Client: An arginine sits in the strand at the very start of my target, a bacterial NAD-dependent epimerase/dehydratase family protein. How does my nanobody meet it?

Target: MSVRLAAIWGPLGRPDSPFVALPRLVHGAARGTVPDRPAYAEDGIDLCHVEDCARGIALVQTAERLAHRTYNVGGGRVVRDAEVADAIRAARPDAALPLLAGRTPGAPDADAHLDLGRITADTGYRPVHDIRPRIAAYLDWLDGHPR

Starting nanobody: QVQLVESGGGPVEAGGSLRLSCAASGRTDDYLIMAWFRQAPGKEREFLSVLRWDDGSTSIADSVKGRFTMSRDPAKITVYLQMNGLKPEDTAVYYCAASRISTMDLGFIEFFLSDWGQGTQVTVSS

Predicted structure:
Amino acid sequence: MSVRLAAIWGPLGRPDSPFVALPRLVHGAARGTVPDRPAYAEDGIDLCHVEDCARGIALVQTAERLAHRTYNVGGGRVVRDAEVADAIRAARPDAALPLLAGRTPGAPDADAHLDLGRITADTGYRPVHDIRPRIAAYLDWLDGHPR
Amino acid sequence: QVQLVESGGGPVEAGGSLRLSCAASGRTDDYLIMAWFRQAPGKEREFLSVLRWDDGSTSIADSVKGRFTMSRDPAKITVYLQMNGLKPEDTAVYYCAASRISTMDLGFIEFFLSDWGQGTQVTVSS
């Protein structure tokens, strides 16, 4: 039995992730710095909060009946880096979050999210954690655990 | 039970090359990823590279990009780490790992690696 996860995020992830802009933006906001690696407003990725990822894995591992050998666990949509910045500003209005316009040069033509049809049908899994309240919690956590 | 066995380690002079192999045996039919890590004496275990089994795509840590390359033999459950331009700071025990859980976020990958080999020593002399 195998599980494909979307991009996981949460307070224990790498602050300098080369694959996901969210932790760079959140940690920059918490430190009062601008990340070295730029973020583009229209870049996006399927973000799955670590608590949703863990719950999805547990549902697959404990399910009595599964019709497939491989399941996807994801956030159900593409989240744009502009949306991440907006969520950070909602929690920290003074944060300096310069985003470059458009998309990273040479980025793929389309962003996609993992299809959740199998896991929803077989386990009832749905993502429940929105980025705005979870980014606020992430920033609050960093206030007590600087990284 | 799955067993992962690393091989190809040993002494090498600075500037030299080594090719590490990791063969998986047992119940391996559900693996989605295989990865390489290393641990130098007195240091934390370091992620080096991951390969996605379904398409052979790889990601490699910035610290070794351009020098290390990961590949696979699709006929066997075997992955390789080609290490070029070796430096004394590359001296470490090198570990192969595998998982039935795949993720694109390298910040969490170590938490999902369920099977680990015993490691193979690489010693780079100056």

Consultant: Numbering sequentially along each chain, that is target Arg4, which forms a salt bridge with binder Asp54. The binder's CDR3 pairs with the same strand and reaches the loop beyond. All structures and outcomes here are computational predictions, unconfirmed by experiment.

Client: What about binder edits Asp54→Tyr in CDR2 and Ser102→Met in CDR3?

Consultant: Predicted affinity decreases sharply. The salt bridge to target Arg4 needs a charge that tyrosine lacks, while Ser102 pairs through its backbone with target Val3 and Leu5. No reliable pose emerges, so the cause is uncertain.

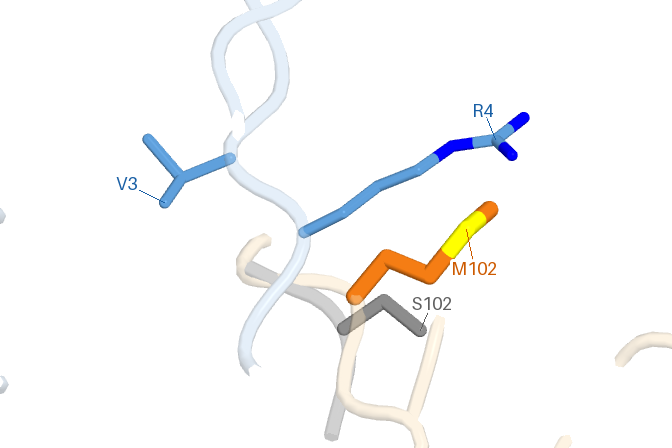
Ser102→Met near target Val3 and Arg4, with the old side chain gray, the new one orange and target residues blue. Throughout, dashed lines are the polar contacts of just the one model drawn; only those that persist from model to model count as bonds in the text.

Client: Leu32→Tyr in CDR1, with Phe108→Met in CDR3?

Consultant: They are predicted to destabilize the complex greatly. Leu32 lies against target Ser2, Val3 and Arg4, and Phe108 against target Ile8 and Gly13. Reshaping either may spoil the fit, but the new arrangement is unresolved.

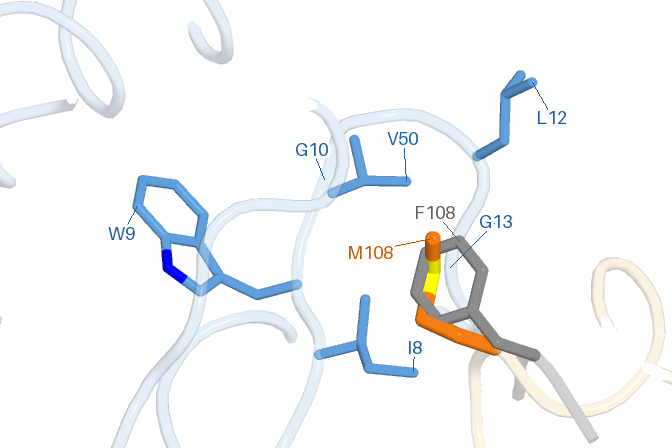
Phe108→Met near target Ile8, Trp9 and Gly13.

Client: Leu32→Arg, Ser59→Phe in CDR2, and Asp105→Glu and Gly107→Leu in CDR3?

Consultant: This design comes out far behind in the prediction, with no dependable pose. Ser59 has no lasting contact, and Asp105 and Gly107 only graze the target. Arginine at 32 might repel target Arg4, though no edit is isolated.

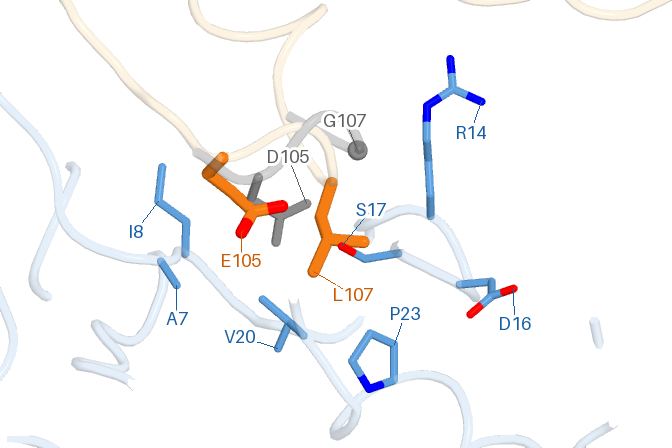
Asp105→Glu and Gly107→Leu near target Arg14, Ser17 and Val20.

Client: Asp29→Tyr in CDR1, with Thr103→Trp in CDR3?

Consultant: The pair is predicted to be strongly deleterious. Position 29 gives up its salt bridge to target Arg69. Tryptophan keeps threonine's contact with target Leu5 and adds Ile8, and binder Phe108 reaches target Val50, so extra contact does not guarantee a gain.

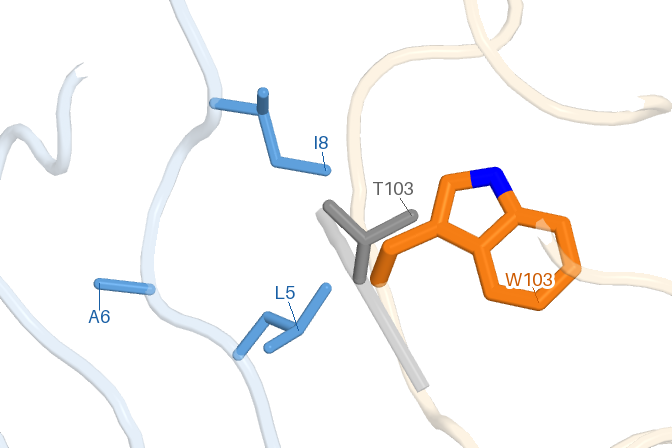
Thr103→Trp near target Leu5, Ala6 and Ile8.

Client: Gly107→Ser and Phe108→Tyr?

Consultant: Predicted affinity increases, making this the best design so far. Serine rests against target Arg14, which glycine only brushed, and tyrosine keeps the ring on target Ile8 and Gly13. Binder Asp105 gains a hydrogen bond to target Ser17, suggesting a better-seated loop.

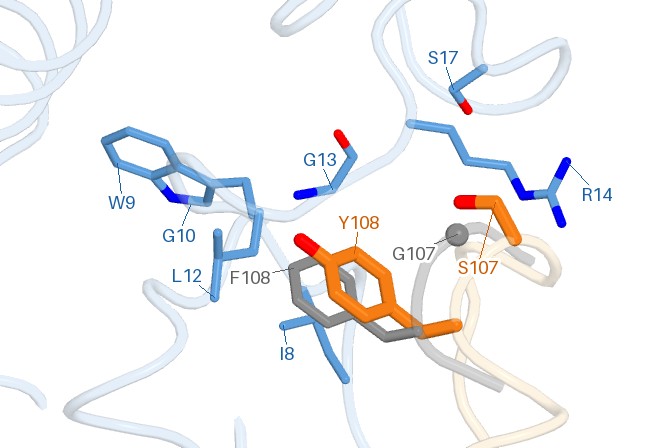
Gly107→Ser and Phe108→Tyr near target Ile8, Gly13 and Arg14.

Client: Building on that, Ser102→Met and Phe112→Ile in CDR3?

Consultant: They come out behind in the prediction. Methionine keeps the backbone pairing and adds contact with target Arg4, but isoleucine scarcely reaches target Leu5 and Ile8, which phenylalanine covered. That lost hydrophobic cover is a plausible cause.

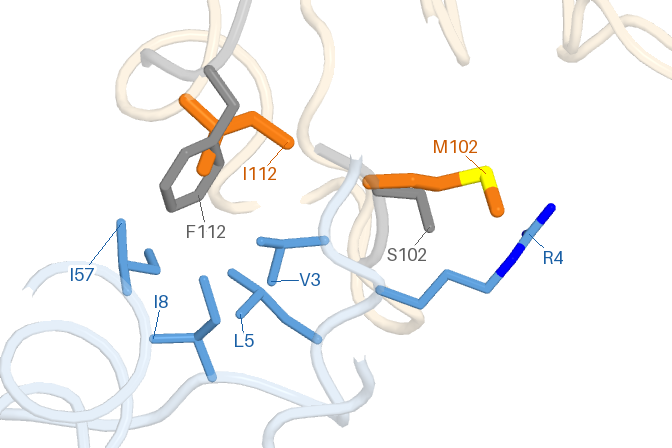
Ser102→Met and Phe112→Ile near target Arg4, Leu5 and Ile8.

Client: Met104→Ser in CDR3, with Tyr108→Phe?

Consultant: This is predicted to destabilize the complex. Met104 nestles among target Ala6, Ala7, Ile45, Asp46 and Leu114. Serine retains only Ala7 and the backbone bond to target Leu5, probably leaving a hollow. Phenylalanine keeps tyrosine's contacts, although binder Asp105 loses its bond to target Ser17.

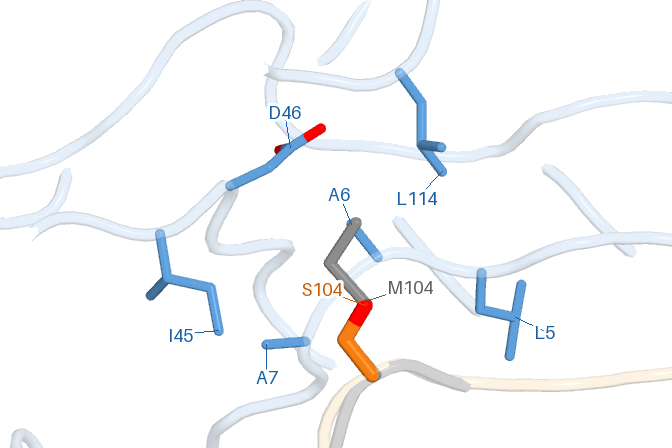
Met104→Ser near target Ala7, Ile45 and Leu114.

Client: Asp105→Arg, again with Tyr108→Phe?

Consultant: They are predicted to be neutral, and neither is kept. Position 105 trades target Ala7, Ser17, Phe19 and Val20 for Ile45, while phenylalanine adds target Trp9. Since Tyr108→Phe is tolerated here, Met104→Ser looks the likelier cause of the previous decline.

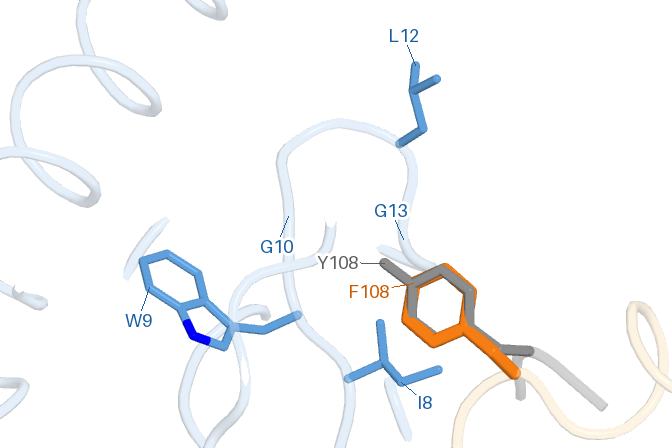
Tyr108→Phe near target Ile8, Trp9 and Gly13.

Client: Ser102→Glu, Thr103→Val, Met104→Glu and Ser107→Pro?

Consultant: Predicted affinity decreases steeply, and no credible pose remains. Positions 102 to 104 bond to the target's backbone, and Ser107 meets target Arg14. Glutamate at 104 would bring charge into a largely hydrophobic pocket near target Asp46, one of several possible problems.

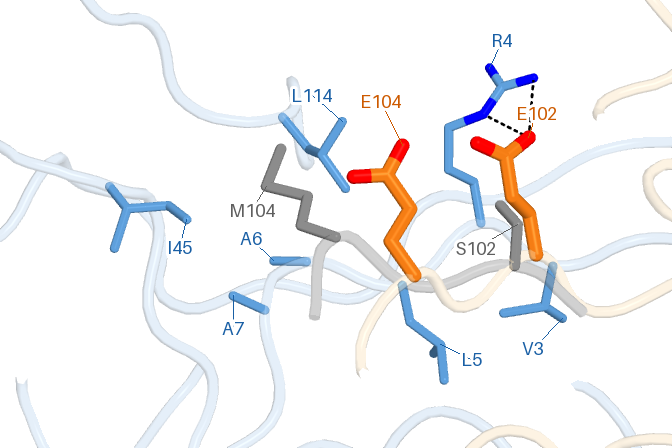
Ser102→Glu and Met104→Glu near target Arg4, Leu5 and Ile45.

Client: Leu32→Phe, with Ile101→Arg in CDR3?

Consultant: The design falls far behind in the prediction and cannot be placed with confidence. Arginine is an awkward substitute for isoleucine against target Leu5, and a ring at 32 may crowd the target's strand. Either could be responsible.

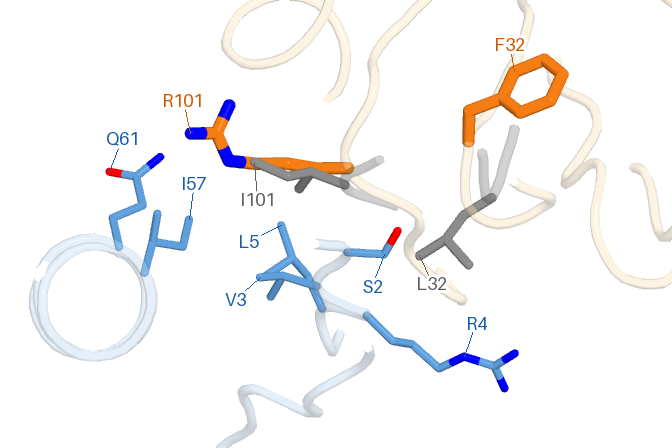
Leu32→Phe and Ile101→Arg near target Val3, Arg4 and Leu5.

Client: Ile101→Tyr and Ser107→Asp?

Consultant: These are predicted to stabilize the complex, and this becomes the best design so far. Position 101 shifts from target Leu5 to Val3 and helix residue Ile57, and hydrogen-bonds to target Gln61. Aspartate keeps target Arg14, adds Phe19 and takes over the Ser17 bond from binder Asp105. Its charge may suit the neighboring arginine, but the credit cannot be divided.

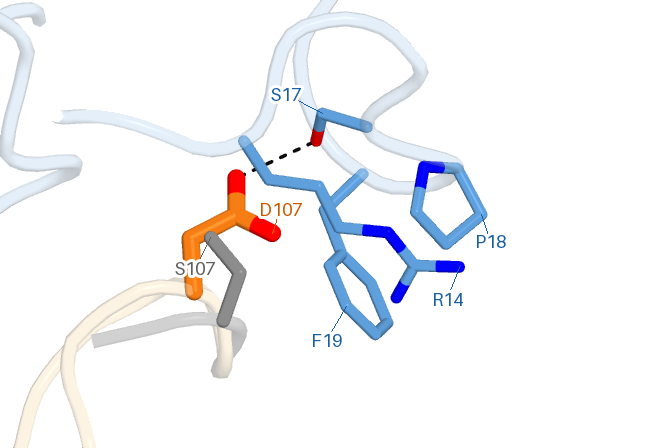
Ser107→Asp near target Arg14, Ser17 and Phe19.

Client: From there, Tyr101→Gly, Met104→Arg, Leu106→Phe and Asp107→Thr, all in CDR3?

Consultant: The set is predicted to be highly deleterious, leaving no trustworthy pose. It removes the ring on the target's helix, puts charge in the methionine's pocket and alters both 106 and 107 beside target Phe19.

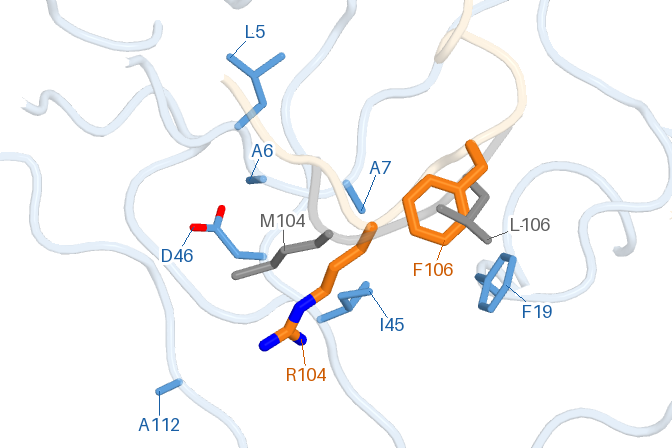
Met104→Arg and Leu106→Phe near target Ala7, Phe19 and Ile45.

Client: Arg52→Glu in CDR2 and Arg100→Asn in CDR3?

Consultant: Predicted affinity is essentially unchanged, so they are set aside. Neither residue at 52 holds a steady contact. Asparagine keeps the backbone bond to target Val3 and the contact with Ser2, and hydrogen-bonds to Met1 instead of leaning on it. A new salt bridge between binder Asp62 and target Arg37 brings no net gain.

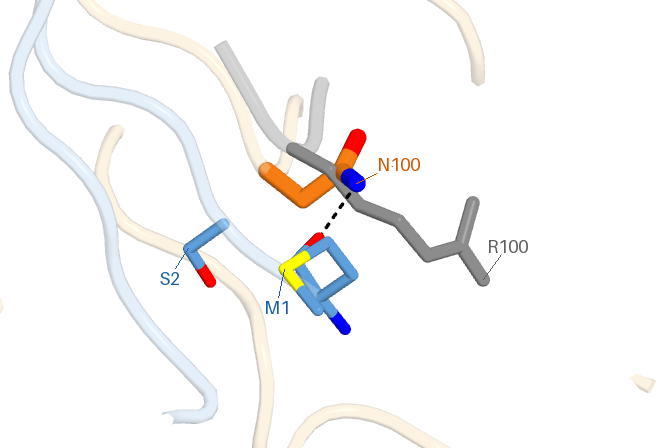
Arg100→Asn near target Met1 and Ser2.

Client: Arg100→Phe and Ser102→Asn?

Consultant: Predicted affinity decreases. Both positions keep their backbone bonds, but phenylalanine loses arginine's contacts with target Met1 and Ser2, and binder Leu32 slips off target Val3. A hydrophobic ring may gain little at this chain end, though asparagine could also be responsible.

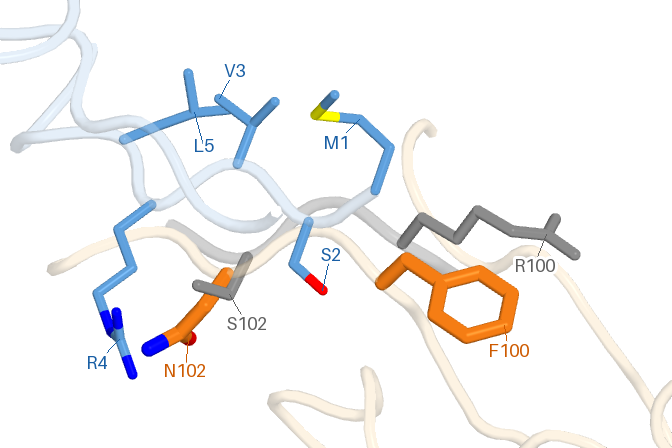
Arg100→Phe and Ser102→Asn along target Met1 to Leu5.

Client: Tyr31→Ile in CDR1, Arg52→Glu, Arg100→Asn and Ser102→Lys?

Consultant: This comes out ahead in the prediction and is now the best design so far. Glu52 forms a salt bridge with target Arg4, possibly offsetting the like charge that Lys102 brings close. Backbone pairing survives, but position 100 leaves target Met1 and Ser2, and binder Asp29 loses target Arg69. Position 31 has no steady contact either way. The edits at 52 and 100 were neutral as a pair, so the gain appears to need Ile31, Lys102 or both; the contacts do not settle why.

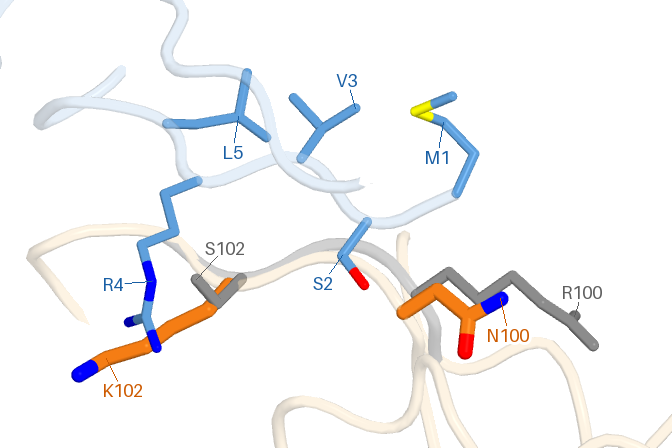
Arg100→Asn and Ser102→Lys along target Met1 to Leu5.

Client: On that design, Asp30→Gln in CDR1, Tyr101→Glu, Lys102→Ile and Asp107→Glu?

Consultant: They are predicted to destabilize the complex severely, with no convincing pose. Asp30 holds target Met1 and Ser2 and forms a salt bridge with Arg69, which glutamine cannot do. Glutamate at 101 also removes the ring from target Val3 and Ile57. Individual effects remain unknown.

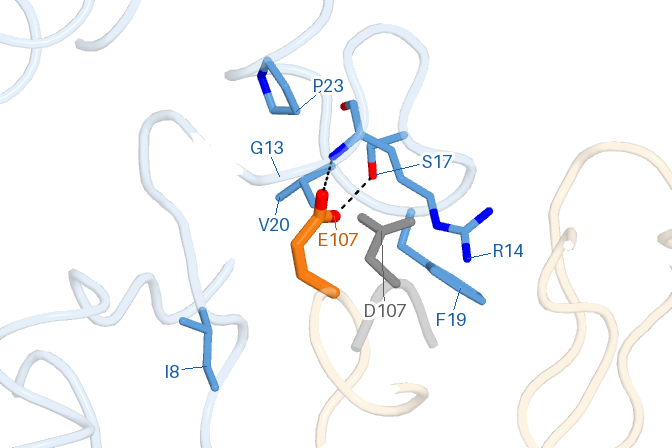
Asp107→Glu near target Arg14, Ser17 and Phe19.

Client: Thr103→Ile and Asp107→Ser?

Consultant: The prediction puts this far behind. Isoleucine touches target Leu5 and Ile8 just as threonine does. Serine bonds to the backbone of target Arg14 but gives up Phe19, as does binder Asp105, which reclaims target Ser17. Losing the charge or the Phe19 contacts may matter, but the size of the drop is not well explained.

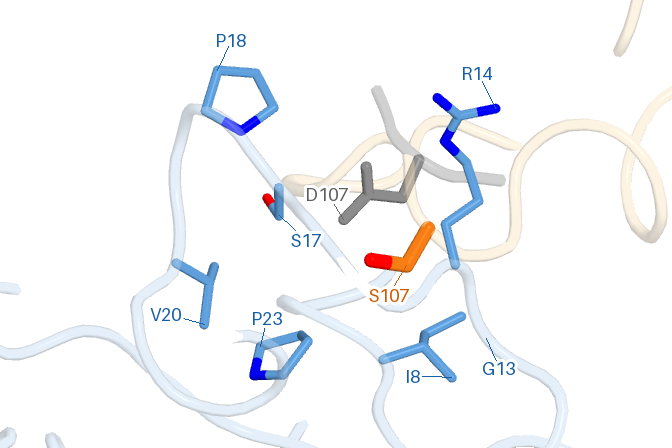
Asp107→Ser near target Arg14, Ser17 and Val20.

Client: Which design is best overall?

Consultant: The one carrying Tyr31→Ile, Arg52→Glu, Arg100→Asn, Ile101→Tyr, Ser102→Lys, Gly107→Asp and Phe108→Tyr. It comes out far ahead of the start in the prediction, with a confidently modelled interface.

Its sequence: QVQLVESGGGPVEAGGSLRLSCAASGRTDDILIMAWFRQAPGKEREFLSVLEWDDGSTSIADSVKGRFTMSRDPAKITVYLQMNGLKPEDTAVYYCAASNYKTMDLDYIEFFLSDWGQGTQVTVSS

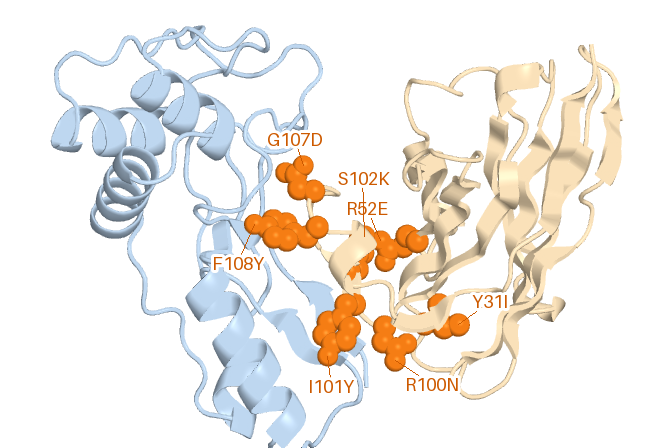
The whole final complex, with the target pale blue, the binder pale orange and side chains that differ from the start as orange spheres.

Client: What does this target want from a binder?

Consultant: The predictions favor a CDR3 whose backbone at 100, 102 and 104 pairs with target Val3 and Leu5. Around it, they favor methionine at 104 for the pocket by target Ile45 and Leu114, tyrosine at 101 against the target's helix, and aromatic rings at 108 and 112 over target Ile8. Binder Leu106 and Asp107 suit the target loop bearing Arg14, Ser17 and Phe19. Acidic residues at 30, 52 and 54 complement target Arg69 and Arg4.

They disfavor designs that replace Leu32 or Thr103, shrink or charge Met104, shrink Phe112, or strip the charge from Asp30 or Asp54. Because these edits all came in groups, each preference is an inference.